The target was a DUF302 domain-containing protein from Bacteria, and the binder was a minibinder of 84 residues.

Target sequence: MFITVRSRKPIGEVRQRFEDASAARKFGVQGIHNVTATLQGKGLVFDRKLYIYEICNPGYAKKVLDANIRISTALPCRVSIYVDGDDVVLETLKPTMLLPMFNEPALEGTANEVETAITAIMQEAAK

Starting design: GLSEEERREARRELEELIRELFEEMDPDALAFFRDVLREAERSPENARVALRRVMVYADQNLTPEEAEKFDQRLYRFKREFGLI

Computed backbone of the complex, before any changes:
């Protein structure tokens, strides 16, 4: 169900490497959500560091949206980066597991390409 | 990529951002980052390393609220200079 990659590097380094690797592969960073700051700002107890990144490759986005506009409900691609004990974890839903829910078999190749690219981004970030 | 002049301007703006957030917390860190940021203007590779150091330092030394404000300003900086 998930692509999961772990790193022993500090989360600040993993985050910056993730941004660099995304840009290198034409996935623009559209949003960064510091969930910890948001929840604590609402007075909630939440001690884990958690960031949600929204990334998008416009070419892939247009291709899937042309095929089925309802796929917009699953865009942009979201990658969670969080602390788990001594590790930093990068995690996302597999595009190849998500896309079949929209009944577009012609996009199987596109889903594989996106999944390969995001996996490479996450692995580079974790180095 | 950024020209030499654009890298110098980016260094000065990032240095000012770091100074505004860290000067009263850790004045010796500003001197350290000034040297790191000067090296960043010499090449894109040095700039990437400098940003990694800034991100690590911010995570280790800012509260989540402070980090969110820093991230928002840093994001605008990165967009302005084509770094994100």
């Amino acid at each position: 169900m998930f692509i999961t990659v772990r790193s022993r590097k500090p989360i600040g380094e993993v985050r910056q490497r993730f941004e660099d690797a995304s840009a290198a592969r034409k996935f623009g960073v559209q949003g960064i959500h510091n969930v910890t700051a948001t929840l604590q700002g609402k007075g909630l107890v939440f001690d884990r560091k958690l960031y949600i990144y929204e990334i998008c490759n416009p070419g892939y986005a247009k291709k899937v949206l042309d095929a089925n506009i309802r796929i917009s409900t699953a865009l942009p691609c979201r990658v969670s980066i969080y602390v788990d004990g001594d590790d930093v974890v990068l995690e996302t839903l597999k595009p190849t597991m998500l896309l079949p829910m929209f009944n577009e078999p012609a996009l199987e190749g596109t889903a594989n390409e996106v999944e390969t690219a995001i996996t490479a981004i996450m692995q580079e970030a974790a180095k | 990529g950024l020209s030499e002049e654009e890298r110098r301007e980016a260094r000065r703006e990032l240095e000012e951002l770091i100074r505004e957030l860290f000067e009263e917390m850790d004045p010796d860190a500003l001197a350290f980052f000034r040297d790191v940021l000067r090296e960043a203007e010499r090449s894109p590779e040095n700039a990437r390393v400098a940003l990694r150091r800034v991100m690590v330092y911010a995570d280790q030394n800012l509260t989540p609220e402070e980090a969110e404000k820093f991230d928002q300003r840093l994001y605008r900086f990165k967009r302005e200079f084509g770094l994100i």

The structures and the effects on binding described here all came from a structure prediction model; they are plausible guesses, and none was measured.

## Round 1: E68V and D71E

The starting design served as the first parent, the running best against which each new variant was compared. Both substitutions fell in the binder's helix 4. E68 packed against the target's A37, while D71 formed a salt bridge with the target's R15. The double variant was much less likely to bind, by the model, and the parent was kept. E71 preserved the salt bridge, but V68 made only slight contact with N34 and A37, and the neighbouring P64 lost its packing on T36 and Q40. Valine is short and nonpolar, so it probably offered little to polar N34, though the pair of changes cannot be separated.

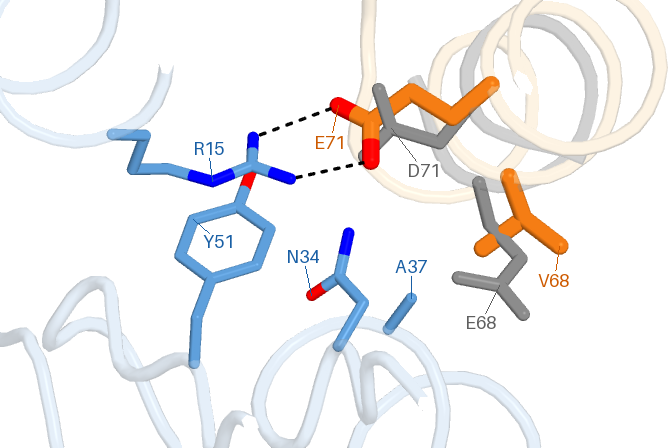
Close-up of E68V and D71E with the target's R15, N34, A37 and Y51; the old side chains are gray, the new ones orange and the target's residues blue. Each close-up shows one of several predicted models, with close polar atoms joined by dashes; only those that persist from model to model count as bonds in the text.

## Round 2: D59H

D59, in helix 3 of the binder, packed on the target's I11 and K49. It also held K49 twice over, through a salt bridge and through a hydrogen bond from its own backbone. The substitution to histidine was predicted to impair binding severely, and D59 stayed. The model did not settle on a placement for this variant, so no new contacts can be described. A likely reason is the loss of the negative charge that had paired with K49.

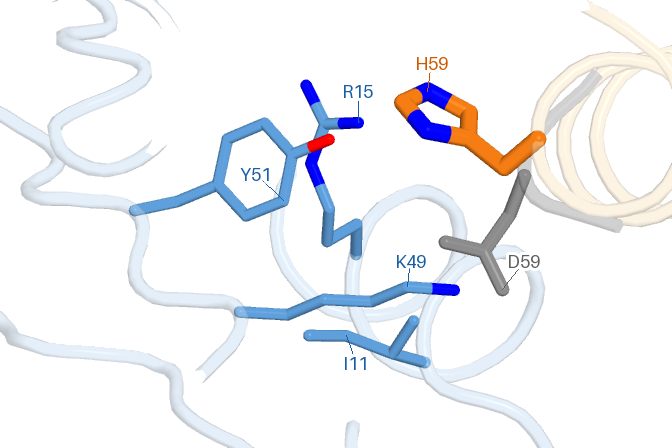
Close-up of D59H, with the variant laid onto the earlier design's pose, near the target's I11, R15, K49 and Y51.

## Round 3: R48L and Y75F

R48 lay in helix 3 against the target's acidic D20. Y75, in helix 4, packed on V29 and I32, and its side chain made a hydrogen bond to the backbone of V29. With both substitutions in place, the design was inferior by the score, and the parent again stood. L48 only grazed D20, and F75 kept its packing on I32 but not the contacts with V29. Leucine has no charge to offer an aspartate, which may have contributed; how much F75 mattered was left open.

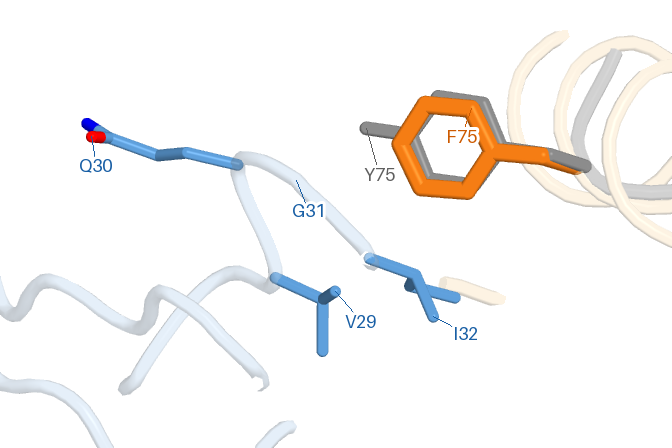
Close-up of Y75F with the target's V29, Q30, G31 and I32.

## Round 4: D35E and Y75I

Position 75 was changed again, this time to isoleucine, alongside D35E in helix 2. D35 had no steady contact with the target, whereas Y75 still had its packing on V29 and I32 and its hydrogen bond to the backbone of V29. This pair was predicted to improve binding, and both substitutions were carried into the new parent. I75 packed on I32 alone, while the binder's R79 picked up a hydrogen bond to the backbone of V29; E68 lost its packing on A37. A nonpolar side chain suits the greasy surface of I32, which may account for part of the gain. E35 still touched nothing steadily, and its share is unknown.

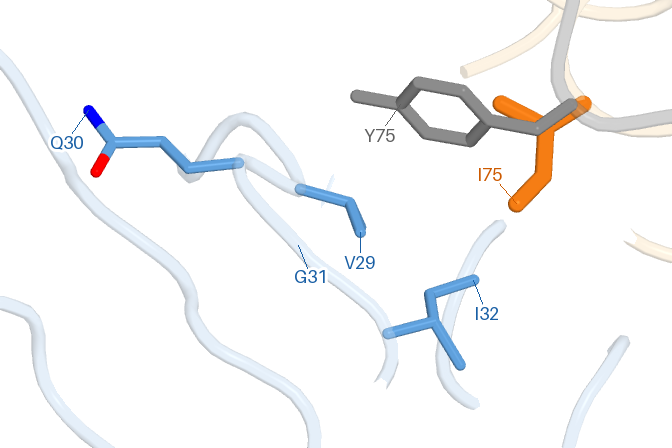
Close-up of Y75I with the target's V29, Q30, G31 and I32.

## Round 5: R52K and D71E

R52, in helix 3, packed on the target's E13, Q16 and R17, despite lying close to the like charge of R17. D71 held its salt bridge with R15. Together the two substitutions were predicted to destabilize the complex badly, so neither was kept. K52 still packed on E13 and Q16 but no longer on R17, and E71 retained the salt bridge. Both changes conserved charge, so charge alone does not explain the drop; lysine's smaller head group may have covered less of the target.

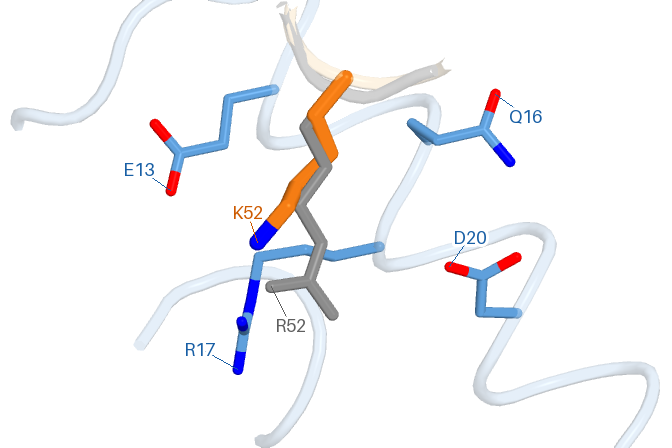
Close-up of R52K with the target's E13, Q16, R17 and D20.

## Round 6: R48Y and I75V

In this parent R48 both packed on D20 and formed a salt bridge with it, and I75 packed on I32. Tyrosine at 48 and valine at 75 were introduced together. The variant was far inferior by the score, and the parent was unchanged. Its placement on the target was too uncertain for contacts to be read. Tyrosine could not have replaced the positive charge facing D20, which is a plausible cause, but the smaller valine may also have played a part.

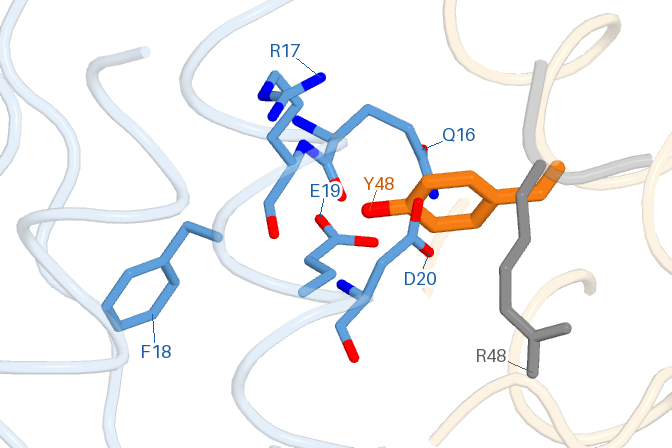
Close-up of R48Y, with the variant laid onto the earlier design's pose, near the target's Q16, R17, F18, E19 and D20.

## Round 7: V56N and D71N

V56, in helix 3, packed on the target's P10, G12 and E13, and D71 paired with R15. Asparagine was substituted at both positions. The result was predicted to be very harmful, and V56 and D71 remained in the parent. The model again gave no trustworthy arrangement of the two proteins. Asparagine is polar where V56 was greasy and uncharged where D71 was acidic, so either loss, or both, could lie behind the result.

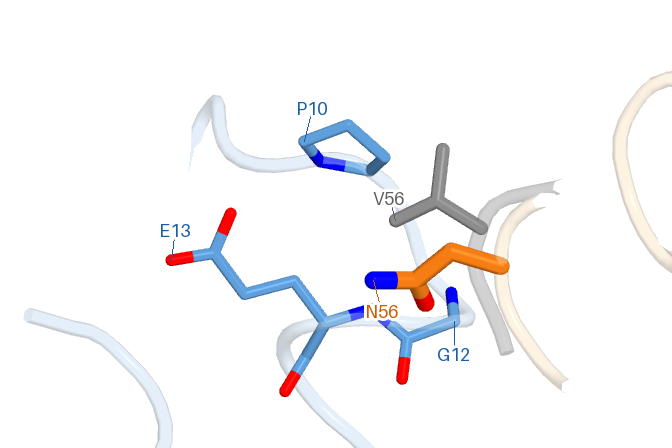
Close-up of V56N, with the variant laid onto the earlier design's pose, near the target's P10, G12 and E13.

## Round 8: K69R and I75F

K69, in helix 4, had no steady contact with the target; I75 packed on I32. The substitutions replaced one basic residue with another and a branched aliphatic side chain with an aromatic ring. By the model, this design was more likely to bind than its parent, and K69R and I75F were both carried forward. F75 packed on V29 as well as I32, and E68 regained its packing on A37, although R79 lost its hydrogen bond to the backbone of V29. The larger nonpolar ring probably covered more of this greasy patch. R69 made no steady contact, so any contribution from it is not visible.

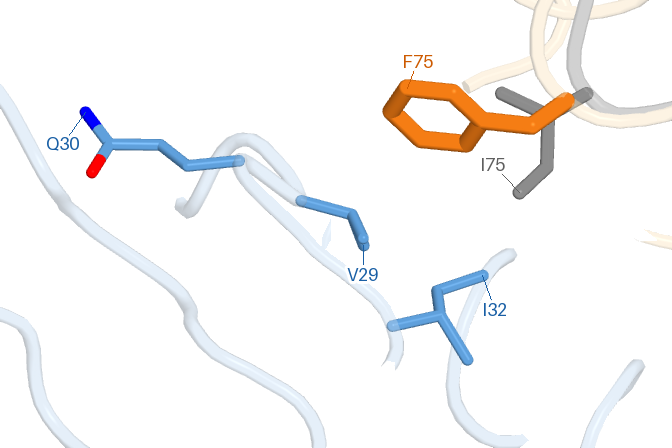
Close-up of I75F with the target's V29, Q30 and I32.

## Round 9: R52F

R52 was now changed alone. In the parent it packed on Q16 and R17, with its positive charge still close to that of R17. Phenylalanine there was predicted to impair binding strongly, and the arginine was retained. F52 packed on E13, Q16 and R17, so contact was not what it lacked; E68, however, lost its packing on A37. Removing the like charge brought no predicted benefit, perhaps because a greasy ring is poorly suited to such polar and charged neighbours.

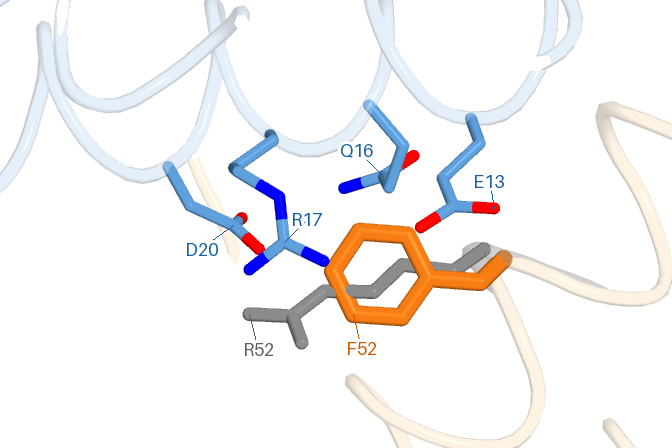
Close-up of R52F with the target's E13, Q16, R17 and D20.

## Round 10: R48Q and E68D

R48 packed on D20 and paired with its charge, and E68 packed on A37. The substitutions gave a neutral side chain at 48 and a shorter acid at 68. The pair was predicted to be harmful, and the parent did not change. Q48 still packed on D20 but without the salt bridge; D68 packed on N34 and A37, and R52 gained packing on E13. The lost charge pairing at D20 is the likeliest reason, though the effect of D68 cannot be separated from it.

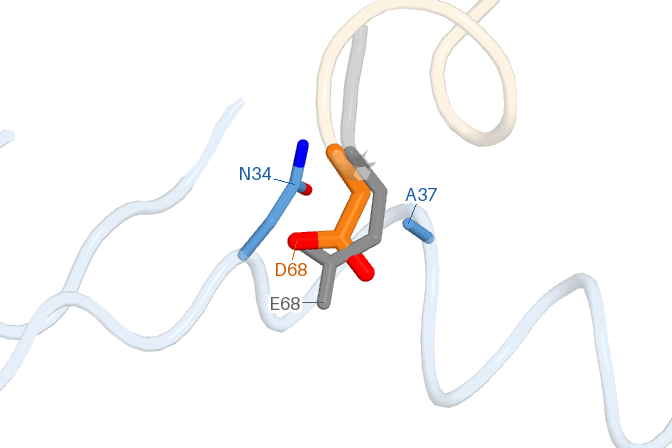
Close-up of E68D with the target's N34 and A37.

## Round 11: E68Q

This round altered only position 68, where the parent's glutamate packed on A37. Glutamine has nearly the same size but carries no charge. The substitution was predicted to stabilize the complex, and Q68 joined the parent. It packed on N34 and A37 and made a hydrogen bond to T38. A neutral, polar side chain seems well matched to N34 and T38, and here the gain belonged to a single change.

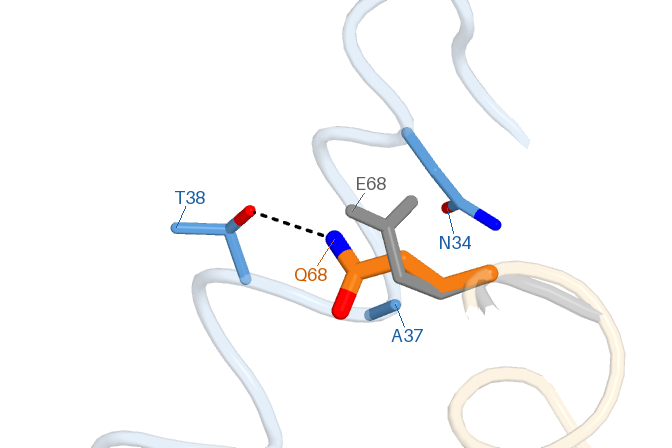
Close-up of E68Q with the target's N34, A37 and T38.

## Round 12: D59E and E65Q

D59 packed on I11 and K49 and formed a salt bridge with K49, while E65, in helix 4, made only marginal contact with A37. Glutamate at 59 and glutamine at 65 left the design less likely to bind, by the model, and both were dropped. Yet E59 packed on I11 and Y51, formed salt bridges with R15 and K49, made a backbone hydrogen bond to K49 and added another hydrogen bond to Y51. Q65 bonded to Q40, and P64 gained a backbone hydrogen bond to N34. These contacts do not explain the decline.

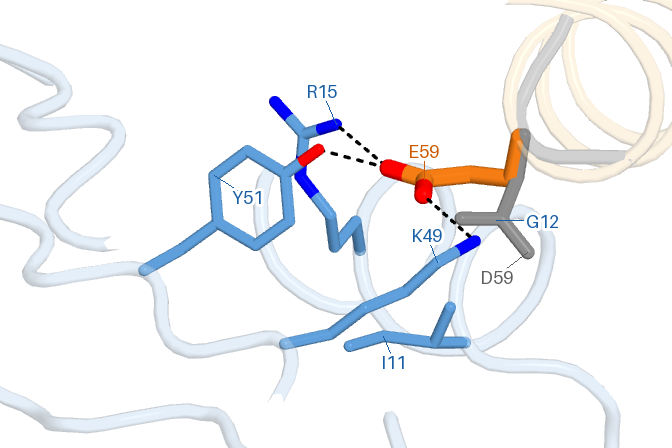
Close-up of D59E with the target's I11, G12, R15, K49 and Y51.

## Round 13: R7T and R79Q

Neither R7, in helix 1, nor R79, in helix 4, had a steady contact with the target in this parent. Both arginines were replaced by neutral polar residues. The variant was nevertheless far inferior by the score, and the arginines stayed. T7 and Q79 made no steady contacts either, so the interface offers no explanation.

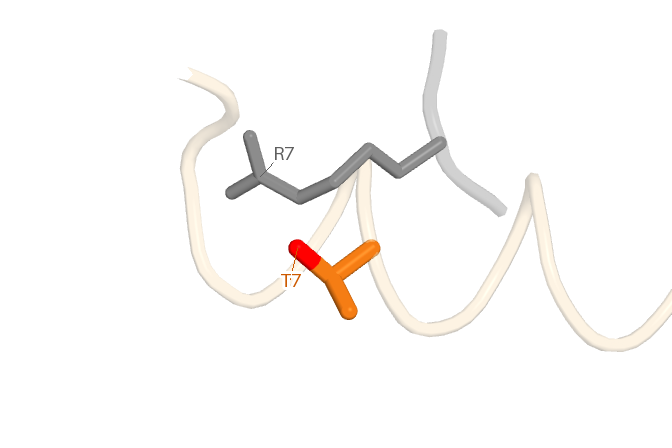
Close-up of R7T, with the old binder laid onto the new pose and no target residue close enough to be drawn.

## Round 14: A47L

A47 sat in helix 3 without a steady target contact, and it was replaced on its own by the bulkier leucine. This was predicted to impair binding, and alanine was kept. L47 did not reach the target either, but P64 lost its packing on Q40. The added bulk may have disturbed the binder's own packing, an inference that the contacts cannot confirm.

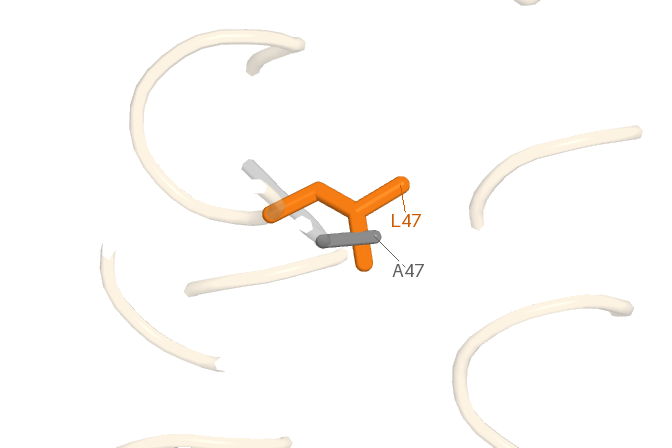
Close-up of A47L, with no target residue close enough to be drawn.

## Round 15: Q68F and D71A

Q68 packed on N34 and A37 and bonded to T38; D71 kept its salt bridge with R15. Phenylalanine and alanine took their places. The complex was predicted to be greatly destabilized, leaving the parent as it was. No reliable placement emerged from the model. Alanine has no charge to pair with R15, and phenylalanine cannot make a side-chain hydrogen bond to T38, so each change removed something the parent had used.

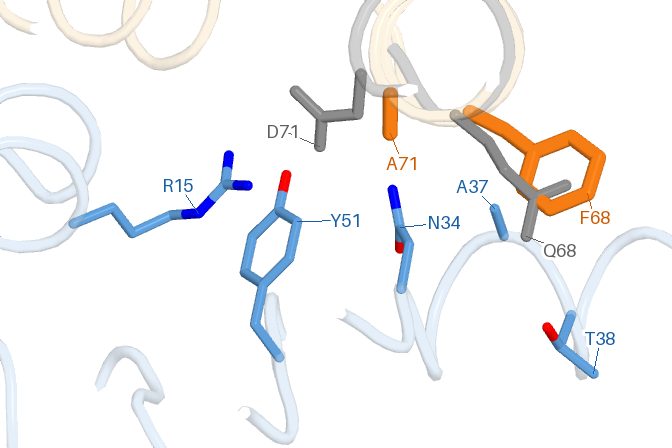
Close-up of Q68F and D71A, with the variant laid onto the earlier design's pose, near the target's R15, N34, A37, T38 and Y51.

## Round 16: D59E and E66Q

D59E returned, now with a substitution at E66, a helix 4 residue with no steady target contact. D59 still packed on I11 and K49 and paired with K49. The combination was predicted to be harmful, and it was not adopted. E59 showed the same contacts as in round 12, including those to R15 and Y51, while Q66 touched nothing steadily. Once more, the apparently richer contacts fail to account for the outcome.

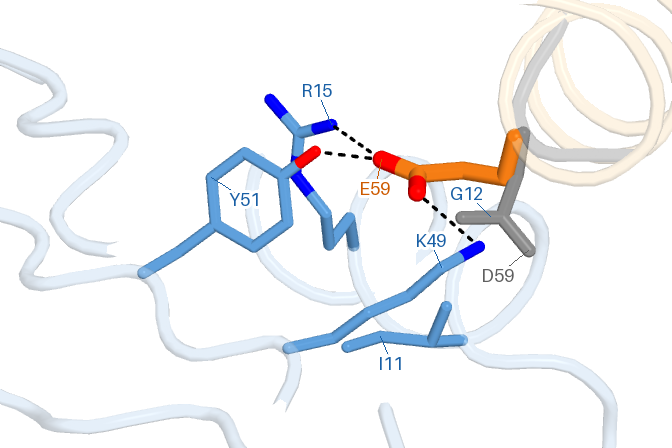
Close-up of D59E with the target's I11, G12, R15, K49 and Y51.

## Round 17: D59E and P64A

The same change at 59 was next joined to P64A at helix 4. P64 packed on T36, A37 and Q40, and D59 had its usual contacts with I11 and K49. By the model, the pair was much less likely to bind, and both parental residues remained. E59 again reached R15, K49 and Y51. A64 gained a backbone hydrogen bond to N34 but no longer packed on Q40, and Q68 lost its hydrogen bond to T38. Alanine's smaller side chain may have covered too little here, although D59E was also present.

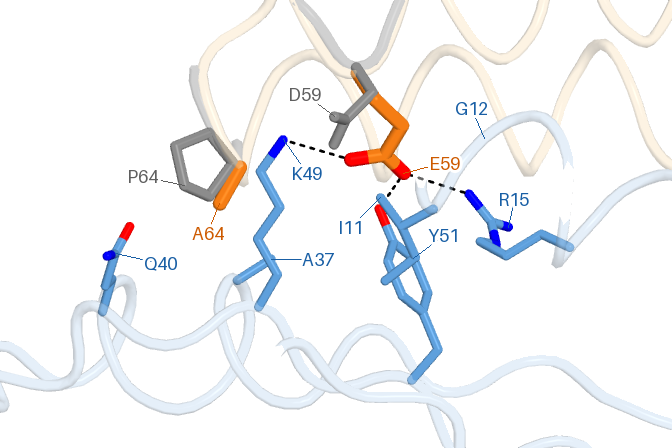
Close-up of D59E and P64A with the target's I11, G12, R15, A37, Q40, K49 and Y51.

## Round 18: V56A and F75Y

V56 packed on P10, G12 and E13, and F75 on V29. The substitutions trimmed the first side chain and gave the second a hydroxyl group. The variant was inferior by the score, and the parent was retained. A56 made only faint contact with its three neighbours. Y75 made a hydrogen bond to the backbone of V29, and R52 gained a salt bridge with D20, but Q68 lost its bond to T38. The weaker nonpolar packing of the small alanine is a reasonable explanation, with the part played by Y75 unresolved.

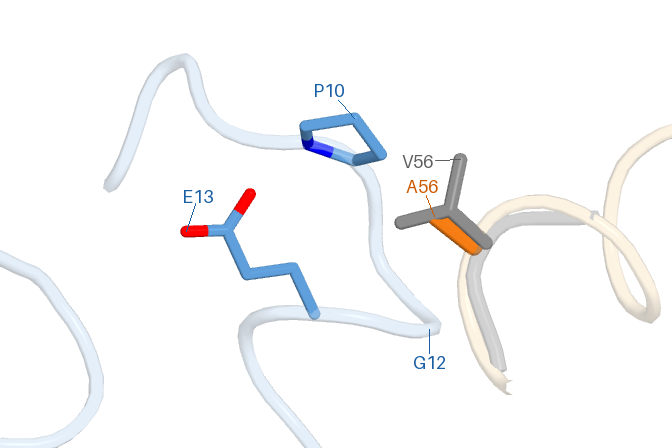
Close-up of V56A with the target's P10, G12 and E13.

## The final design

The parent left standing was the best design overall, and it was predicted to bind far better than the starting design. It differed from the start by D35E, E68Q, K69R and Y75F.

Final design: GLSEEERREARRELEELIRELFEEMDPDALAFFREVLREAERSPENARVALRRVMVYADQNLTPEEAQRFDQRLFRFKREFGLI

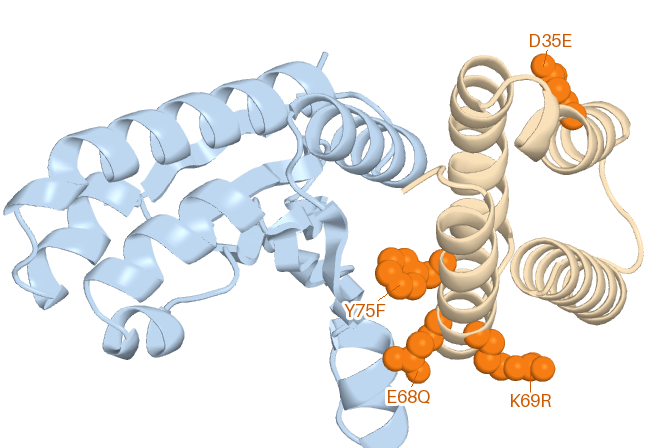
The whole final complex, with the target in pale blue, the binder in pale orange and the side chains that differ from the start as orange spheres.

## What this target asks of a binder

The predictions favored two helices that matched the target's charges and covered its small greasy patches. On helix 3, position 48 called for a positive charge facing D20: leucine, tyrosine and glutamine all fared worse, though always beside another change. Arginine was also favored at 52, where phenylalanine alone was strongly disfavored. Position 56 seemed to need a nonpolar side chain larger than alanine against P10, G12 and E13, again judging from paired changes. At 59, aspartate was preferred for K49. Histidine alone did much worse, and glutamate was never favored in its three pairings, despite its additional contacts.

On helix 4, aspartate at 71 was the cautious choice opposite R15. Glutamate, asparagine and alanine all accompanied large predicted losses, but none was tested alone. Position 68 favored a neutral, polar glutamine near N34, A37 and T38, the clearest single gain. Position 75 favored a nonpolar side chain over V29 and I32, with phenylalanine the best supported, although partners clouded each comparison. Proline at 64 was worth keeping for its packing on T36, A37 and Q40. L51 and M55 near Q16, K78 near Q16 and E19, and I84 near E19 and V29 completed the interface but were never varied.

The predictions advise against discarding charges that face an opposite charge, placing a greasy ring at 52, or judging a substitution by its contacts alone. They also advise care away from the interface: leucine at 47 was unfavorable by itself, and the joint loss of R7 and R79 was strongly so, with no contact to explain why.